# Designing a nanobody against a Simiduia dehydrogenase

Target, a dehydrogenase from Simiduia: MSQPTTYLQHHIALINELISVAEKLLAMNTLREPQQEALYEQLQQLAKADADEDFYVLGQSILVKIVAAWPQLTPNISRDLFWFFGGDCLQYMPDEEIANYQALDEARHVADSADQPFDIATEKAKIFGLH

Starting nanobody, numbered sequentially rather than by an antibody scheme: QVQLVESGGGLVQAGDSLRLSCAASGRTDSIQVLGWFRQAPGKERERVASIVLDLGVTDYADSVKGRFTISRDNAKRTLYLQMNTLKPEDTAVYYCAAFIKDLEWYWGQGTQVTVSS

Predicted complex (target, then binder):
């Protein structure tokens, strides 16, 4: 690994993976619905946006709409993204999962404060246990 | 492989109710989404109702909201569609469908629902 992936870069990568799946679904056939095309375009805009306050509000809205209206895409939403955007997305997360992500965030803040690298995958395995 | 078998279709009058059933077999542990679709003559197949299994979230086409209810009995590996207040425009072949991780749909053979005015 030449450079560590930042927390933001990690989540942008997850959004881009979701966009890739959305593209495949839209390319399939006549099962697509008009709101799905609109959500795909919104995901593309989200992946290019500056990470300001509007970015998190927009991401929350897009993910909630996907869960509500795009069932084929929904299972491909990383749990990390629900936590990352937070807000209404937390309604899809059990309390134990929320507690695990809170602990992960605490570990990340501790590492950042100590100017230490933070490996998301390693810390998730440690904190969430073996899944 | 997932196999899906629908039942419960028939000829009814406007305002009647029907309950469709779909028995699932095979690799049912791979299923991420279960749904009901329909196709009227000369029209494209459209989603009627769906349930995302890990979240338990249901969704419905606008044309059936408030009239149709999707549900399942995991112990019996059976998906249901309760259709109330049926209208002639609900006339179609209804398909049970399962969506699996590899972005692949499995389909039942379909069951005809005909609603006369």
């Amino acid at each position: 690994m030449s450079q560590p992936t930042t927390y933001l870069q990690h989540h942008i990568a997850l959004i881009n993976e979701l966009i890739s799946v959305a593209e495949k679904l839209l390319a399939m056939n006549t099962l697509r619905e008009p709101q799905q095309e609109a959500l795909y375009e919104q995901l593309q805009q989200l992946a290019k946006a500056d990470a300001d306050e509007d970015f998190y509000v927009l991401g929350q809205s897009i993910l909630v709409k996907i869960v509500a209206a795009w069932p084929q895409l929904t299972p491909n939403i990383s749990r990390d993204l629900f936590w990352f955007f937070g807000g209404d997305c937390l309604q899809y997360m059990p309390d134990e999962e929320i507690a695990n992500y809170q602990a992960l965030d605490e570990a990340r803040h501790v590492a950042d404060s100590a100017d230490q690298p933070f490996d998301i995958a390693t810390e998730k395995a440690k904190i969430f246990g073996l899944h | 492989q997932v196999q899906l078998v629908e039942s419960g279709g028939g000829l009814v009058q406007a305002g009647d109710s029907l309950r469709l059933s779909c028995a699932a077999s095979g690799r049912t542990d791979s299923i991420q989404v279960l749904g009901w679709f329909r196709q009227a003559p000369g029209k494209e197949r459209e989603r009627v109702a769906s349930i995302v299994l890990d979240l338990g979230v249901t969704d419905y086409a606008d044309s059936v909201k408030g009239r149709f209810t999707i549900s399942r009995d995991n112990a019996k590996r059976t998906l249901y569609l309760q259709m109330n207040t049926l209208k002639p425009e609900d006339t179609a072949v209804y398909y049970c469908a399962a969506f699996i991780k590899d972005l692949e749909w499995y389909w039942g053979q379909g069951t005809q629902v005909t609603v006369s005015s």

All structures and effects on binding described here come from computation, not from experiment.

## F99L

The change F99L, in the binder's CDR3, is expected to reduce affinity relative to the starting sequence. F99 rests against the target's L25 and Q72, whereas leucine keeps only Q72. The smaller side chain probably cannot bridge the two, giving up a hydrophobic contact. The starting sequence remains the parent.

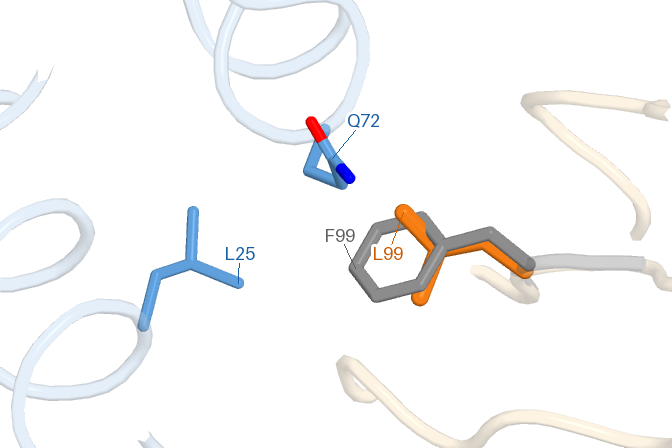
F99L beside target L25 and Q72, with the old side chain in gray, the new one in orange and target residues in blue. Here and below, any dashes link polar atoms that lie close in one sampled model; only those that persist from model to model count as bonds in the text.

## V33N

With V33N in CDR1, the design is expected to be a much weaker binder than the parent sequence. V33 lies against two target prolines, P71 and P75, and with asparagine the complex cannot be modelled reliably. Proline rings offer a nonpolar surface, so an amide here may shed water without finding hydrogen-bond partners. The parent keeps valine.

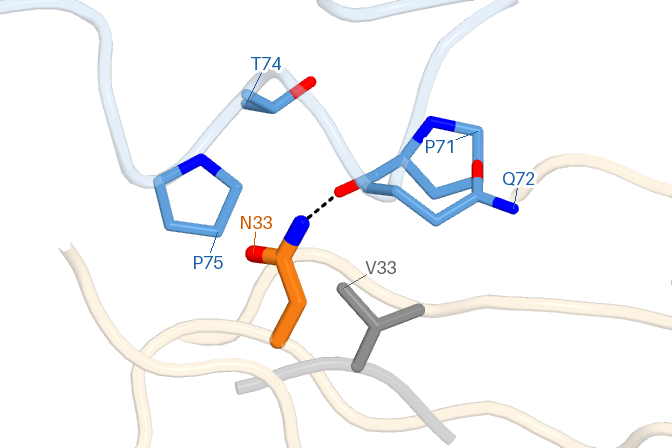
V33N with target P71, Q72, T74 and P75.

## V57T

V57T, in CDR2, is expected to reduce affinity sharply and is set aside. The parent's V57 touches the target's V67, while the threonine design has no dependable binding position. Threonine has nearly the shape of valine, with a hydroxyl replacing a methyl, which suggests that polarity is costly at this hydrophobic contact.

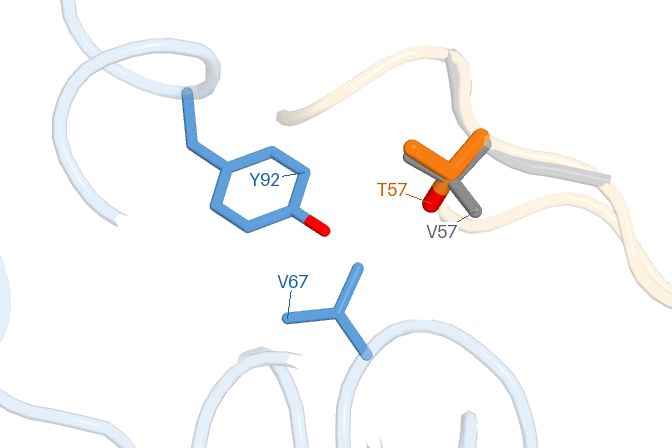
V57T near target V67 and Y92.

## V33S, F99I and L103A

Combining V33S, F99I and L103A is expected to give a far weaker binder. In the parent sequence, V33 meets target P71 and P75, F99 meets L25 and Q72, and CDR3's L103 covers V21, K24 and L25. The new design's placement is uncertain. All three side chains shrink, plausibly removing too much nonpolar surface, but their separate effects are unknown. None is kept.

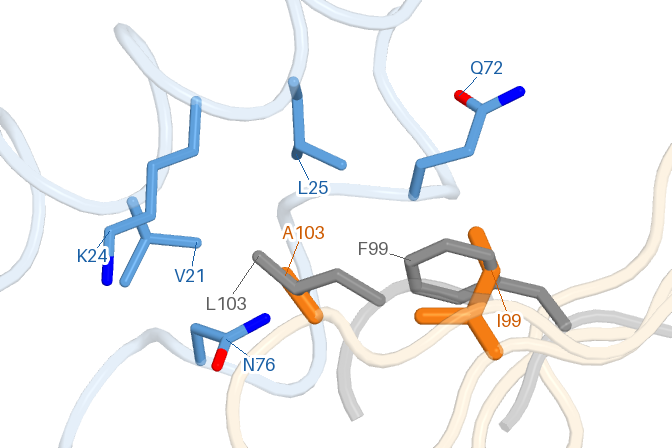
L103A and F99I with target V21, K24, L25, Q72 and N76.

## V33F

A large reduction in affinity is expected from V33F. Valine's contacts with target P71 and P75 give way to an unresolved binding mode. Aromatic rings often stack well on proline, but this one may be too bulky for the space. Taken with V33N, it suggests that both size and polarity matter, and valine stays.

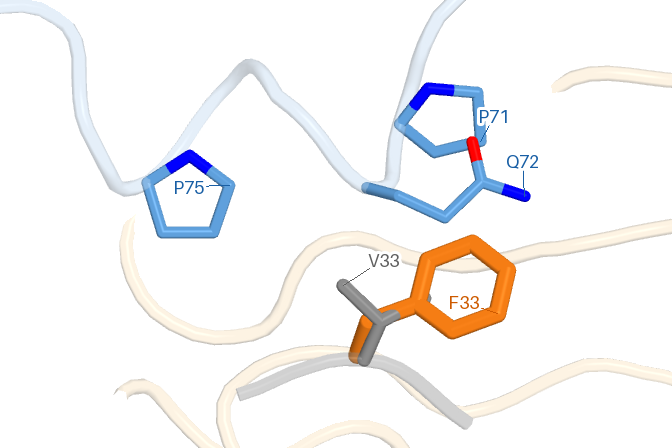
V33F next to target P71, Q72 and P75.

## Q32E, F99K and K101E

The design carrying Q32E, F99K and K101E is expected to bind much more weakly than the parent sequence. Q32, in CDR1, normally touches target P75, and F99 touches L25 and Q72; K101, in CDR3, has no consistent partner. No trustworthy complex emerges after the changes. Placing charges beside proline and leucine could be costly, although no single change can be blamed. All three are dropped.

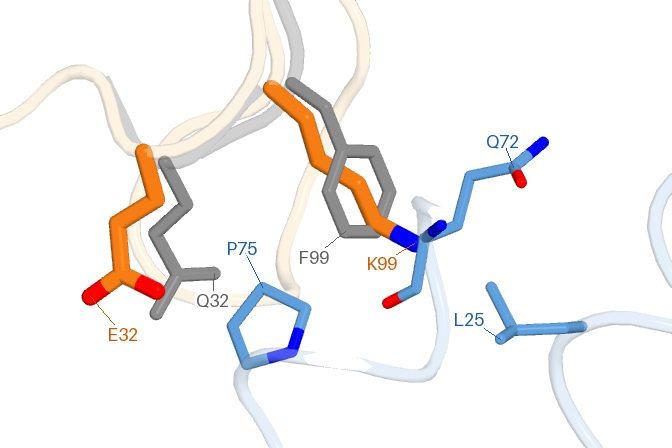
F99K and Q32E overlaid on the parent's pose, with target L25, Q72 and P75.

## L55R

L55R, in CDR2, is expected to reduce affinity substantially. L55 sits against the target's V67, and the arginine design cannot be placed with confidence. A long, charged side chain is probably a poor substitute at this nonpolar contact, and the target's nearby R79 may repel it. The parent retains leucine.

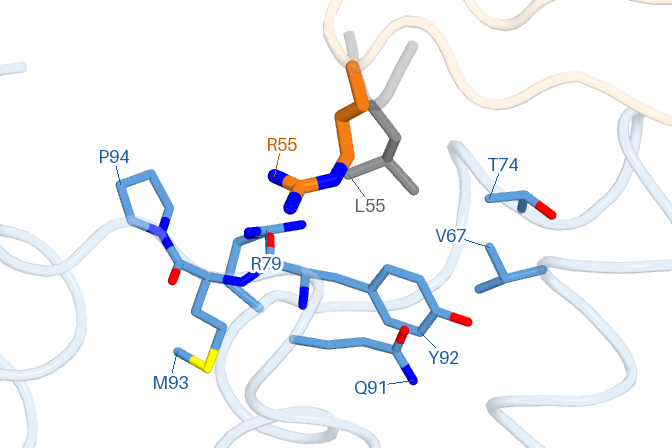
L55R overlaid on the parent's pose, with target V67, T74, R79, Q91, Y92, M93 and P94.

## L103F

L103F is expected to make the nanobody a much weaker binder. Leucine fits against V21, K24 and L25 on a target helix, but phenylalanine yields no settled arrangement. Both are hydrophobic, so shape is the likelier problem: a rigid ring may not fit where a branched chain does. The change is not adopted.

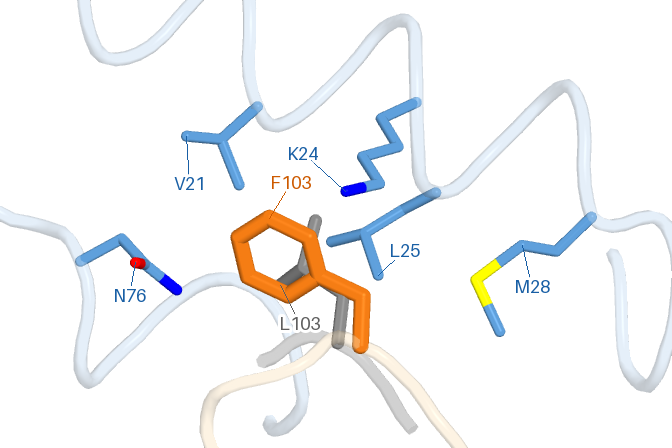
L103F with target V21, K24, L25, M28 and N76.

## Q32I, L55Q and V57A

Together, Q32I, L55Q and V57A are expected to reduce affinity greatly. The parent uses Q32 against target P75 and both L55 and V57 against V67, and this design's contacts cannot be established. Making one of V67's partners polar while shortening the other may undo that patch. The effect of Q32I cannot be separated, and the parent stands.

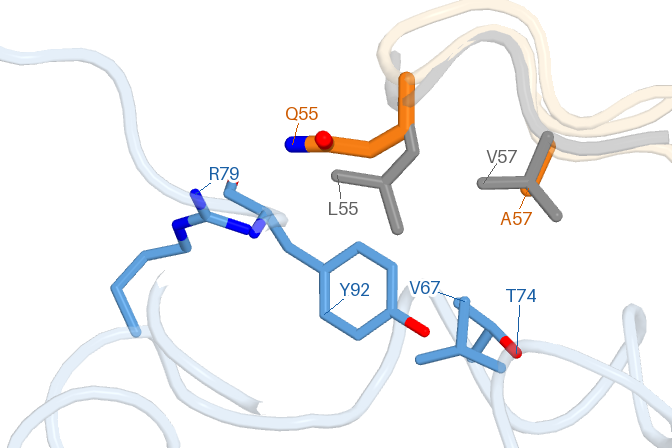
L55Q and V57A overlaid on the parent's pose, with target V67, T74, R79 and Y92.

## V57F

The V57F design is expected to be a weaker binder than the parent sequence. Phenylalanine preserves valine's contact with target V67 and also reaches Y92, so the contacts alone do not explain the decline. An extra contact does not guarantee a better fit, and valine is retained.

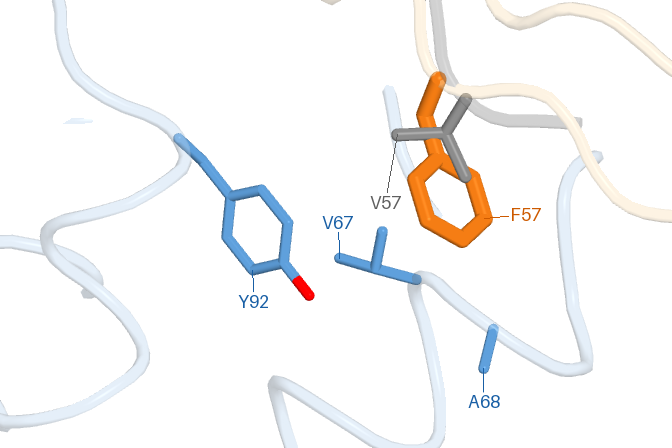
V57F beside target V67, A68 and Y92.

## V33W, V52W and F99R

Affinity is expected to fall steeply with V33W, V52W and F99R. In the parent, V33 and CDR2's V52 share target P71 and P75, V52 also touches T74, and F99 spans L25 and Q72. The altered nanobody finds no convincing orientation. Two tryptophans may crowd the prolines, and arginine brings charge toward L25, but these effects cannot be untangled. The set is discarded.

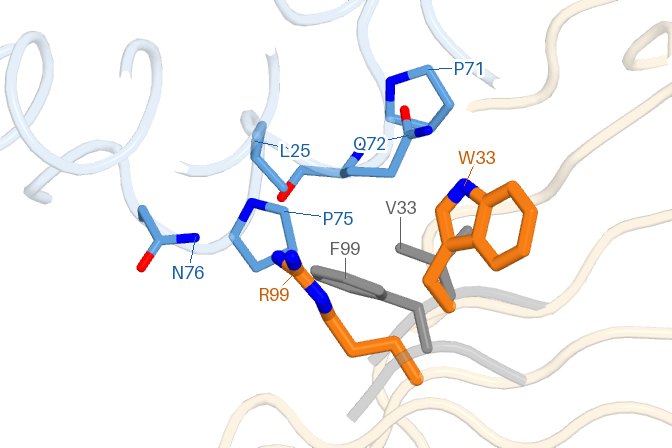
F99R and V33W overlaid on the parent's pose, with target L25, P71, Q72, P75 and N76.

## L55E, F99Y and L103V

A far weaker binder is expected from L55E, F99Y and L103V. They alter the residues facing target V67, the L25 and Q72 pair, and the helix around K24, respectively, and leave the docking uncertain. The added charge, the added hydroxyl or the shorter reach could each contribute. The parent sequence is unchanged.

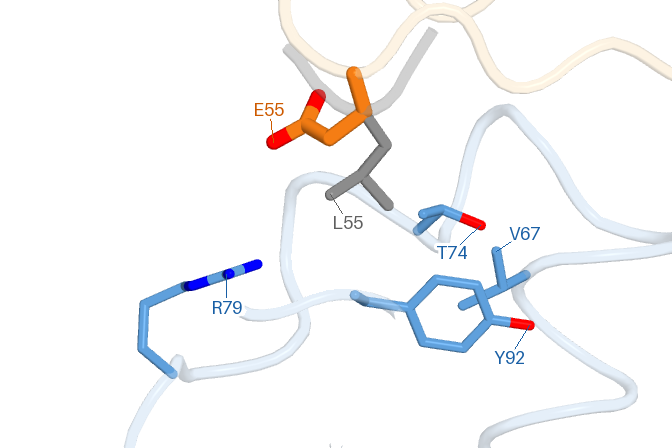
L55E overlaid on the parent's pose, with target V67, T74, R79 and Y92.

## L103Y

L103Y is expected to reduce affinity severely and is not kept. Where leucine contacts target V21, K24 and L25, tyrosine gives no reliable model of the interface. The result matches L103F, supporting the inference that an aromatic ring fits poorly here, with or without a hydroxyl.

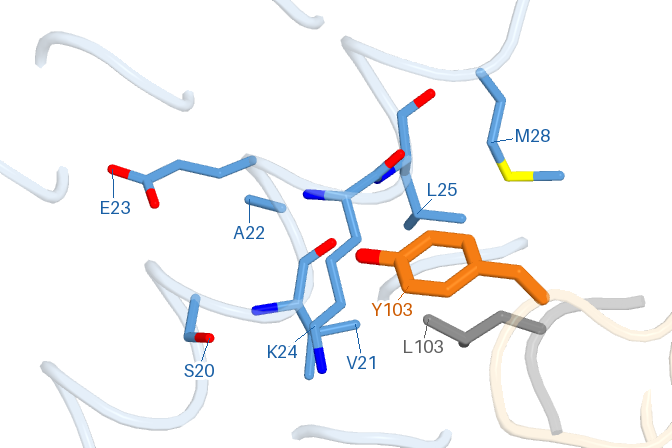
L103Y overlaid on the parent's pose, with target S20, V21, A22, E23, K24, L25 and M28.

## V57M

With V57M, the nanobody is expected to be a far weaker binder. Valine's contact with target V67 is replaced by an ill-defined complex, even though methionine is also hydrophobic. The site may prefer a compact, nonpolar side chain, though the contacts do not show why methionine fares worse than phenylalanine. V57 stays.

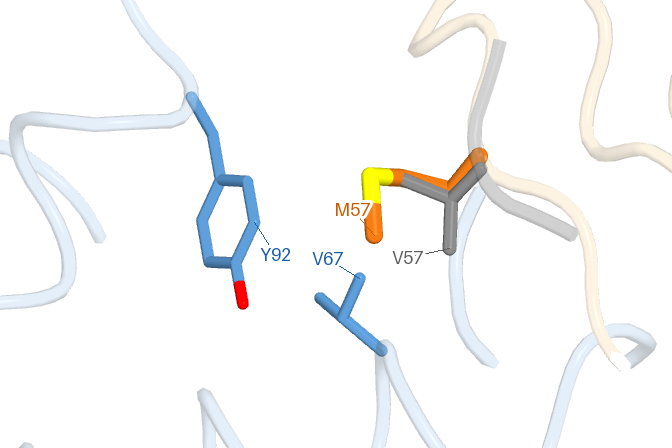
V57M near target V67 and Y92.

## F99T, L103R and W105L

The CDR3 changes F99T, L103R and W105L are expected to reduce affinity drastically. In the parent, F99 and L103 share target L25, while W105 lies against L31 and Q72. The new design lacks a credible bound position. Losing two aromatic rings and adding a charge probably disrupts the loop's nonpolar face, though each change's share is unknown. None carries forward.

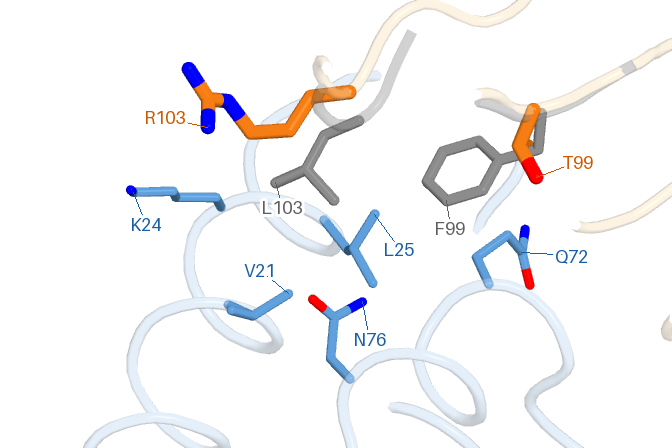
L103R and F99T overlaid on the parent's pose, with target V21, K24, L25, Q72 and N76.

## D59N

D59N, in CDR2, is expected to enhance affinity over the parent sequence. D59 only grazes target A68 and A69, whereas N59 hydrogen-bonds to the backbone of V67 and A68. The binder's L55 also gains a contact with target Y92. Asparagine can donate hydrogen bonds to backbone carbonyls, which a charged aspartate cannot, and this or the loss of the charge may explain the gain. This design becomes the parent sequence.

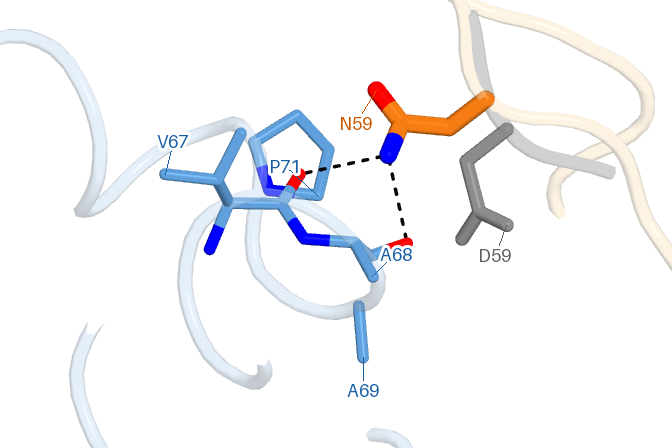
D59N with target V67, A68, A69 and P71.

## L103R

Added to the new parent, L103R is expected to give a much weaker binder. Leucine's contacts with target V21, K24 and L25 give way to a complex too uncertain to interpret. Arginine would put a positive charge beside K24 and two hydrophobic residues, and like the aromatic replacements it is larger than leucine. The D59N design remains the parent.

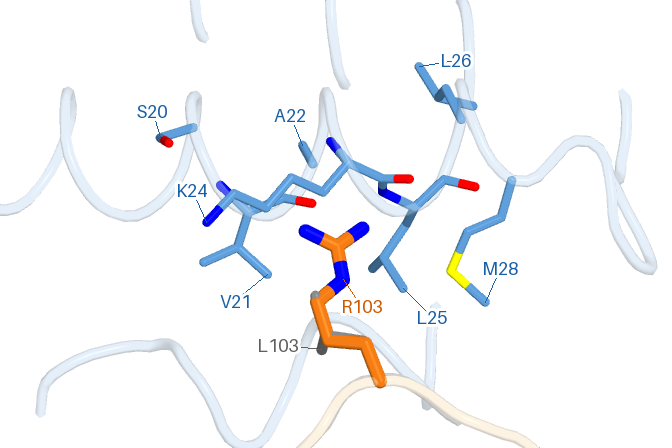
L103R overlaid on the parent's pose, with target S20, V21, A22, K24, L25, L26 and M28.

## V33L, S50N and V52I

V33L, S50N and V52I are together expected to enhance affinity relative to the D59N parent. In that parent V33 touches only target P71, and L33 now reaches Q72 as well. In CDR2, N50 keeps serine's contact with P71, and I52 keeps valine's contacts with P71, T74 and P75. The binder's N59 loses its hydrogen bond to the A68 backbone.

Slightly larger aliphatic side chains may fill the space around the prolines without crowding it, but no one change can be credited. All three are kept.

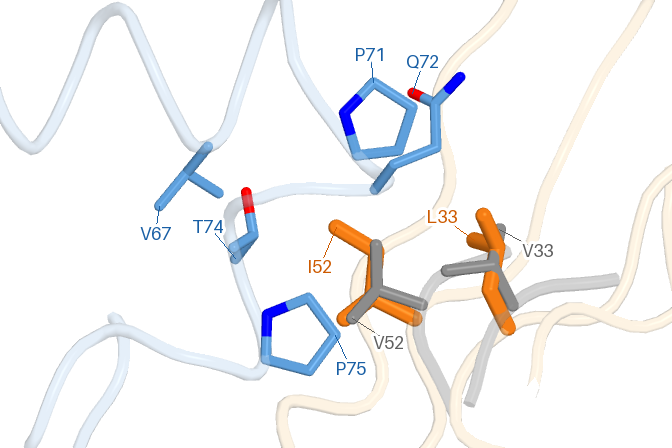
V52I and V33L with target V67, P71, Q72, T74 and P75.

## The resulting nanobody

The best design overall carries V33L, S50N, V52I and D59N: QVQLVESGGGLVQAGDSLRLSCAASGRTDSIQLLGWFRQAPGKERERVANIILDLGVTNYADSVKGRFTISRDNAKRTLYLQMNTLKPEDTAVYYCAAFIKDLEWYWGQGTQVTVSS

It is expected to be a much stronger binder than the starting nanobody, although confidence in its modelled interface is only moderate.

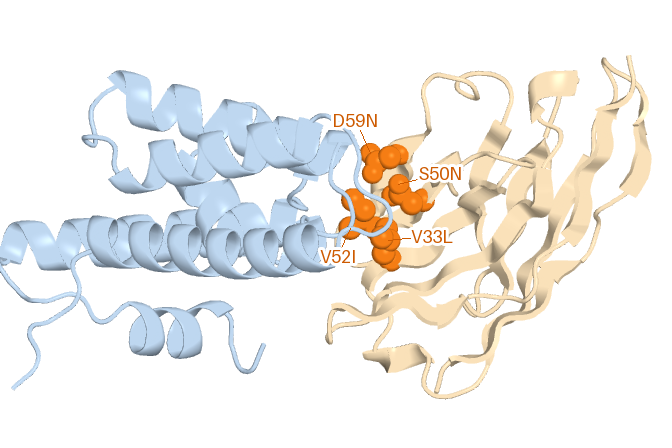
The final complex, with the target in pale blue, the binder in pale orange and side chains that differ from the start as orange spheres.

## What this target wants from a binder

The predictions favor a largely nonpolar interface with closely matched side-chain sizes. Around target P71, Q72, T74 and P75, they favor aliphatic residues at binder positions 33 and 52, best as L33 and I52 alongside N50. At target V67 and Y92, they favor L55 and a compact V57. Asparagine is preferred to aspartate at binder position 59, though its backbone hydrogen bonds are not an established feature of the final interface.

In CDR3, the predictions favor F99 against target L25 and Q72, and L103 against V21 and K24. Binder residues F37, R45, W105 and W107 gather around target L31, the binder's R47 forms a salt bridge with target E33, and the binder's Q32 touches target P75. None of these six is changed on its own, so keeping them rests mainly on their modelled contacts.

The predictions argue against aromatic rings at binder positions 33, 57 and 103, arginine at 55 or 103, asparagine at 33, threonine or methionine at 57, and leucine at 99. Hydrophobicity alone is not enough here, and both predicted gains come from modest changes in size or chemistry.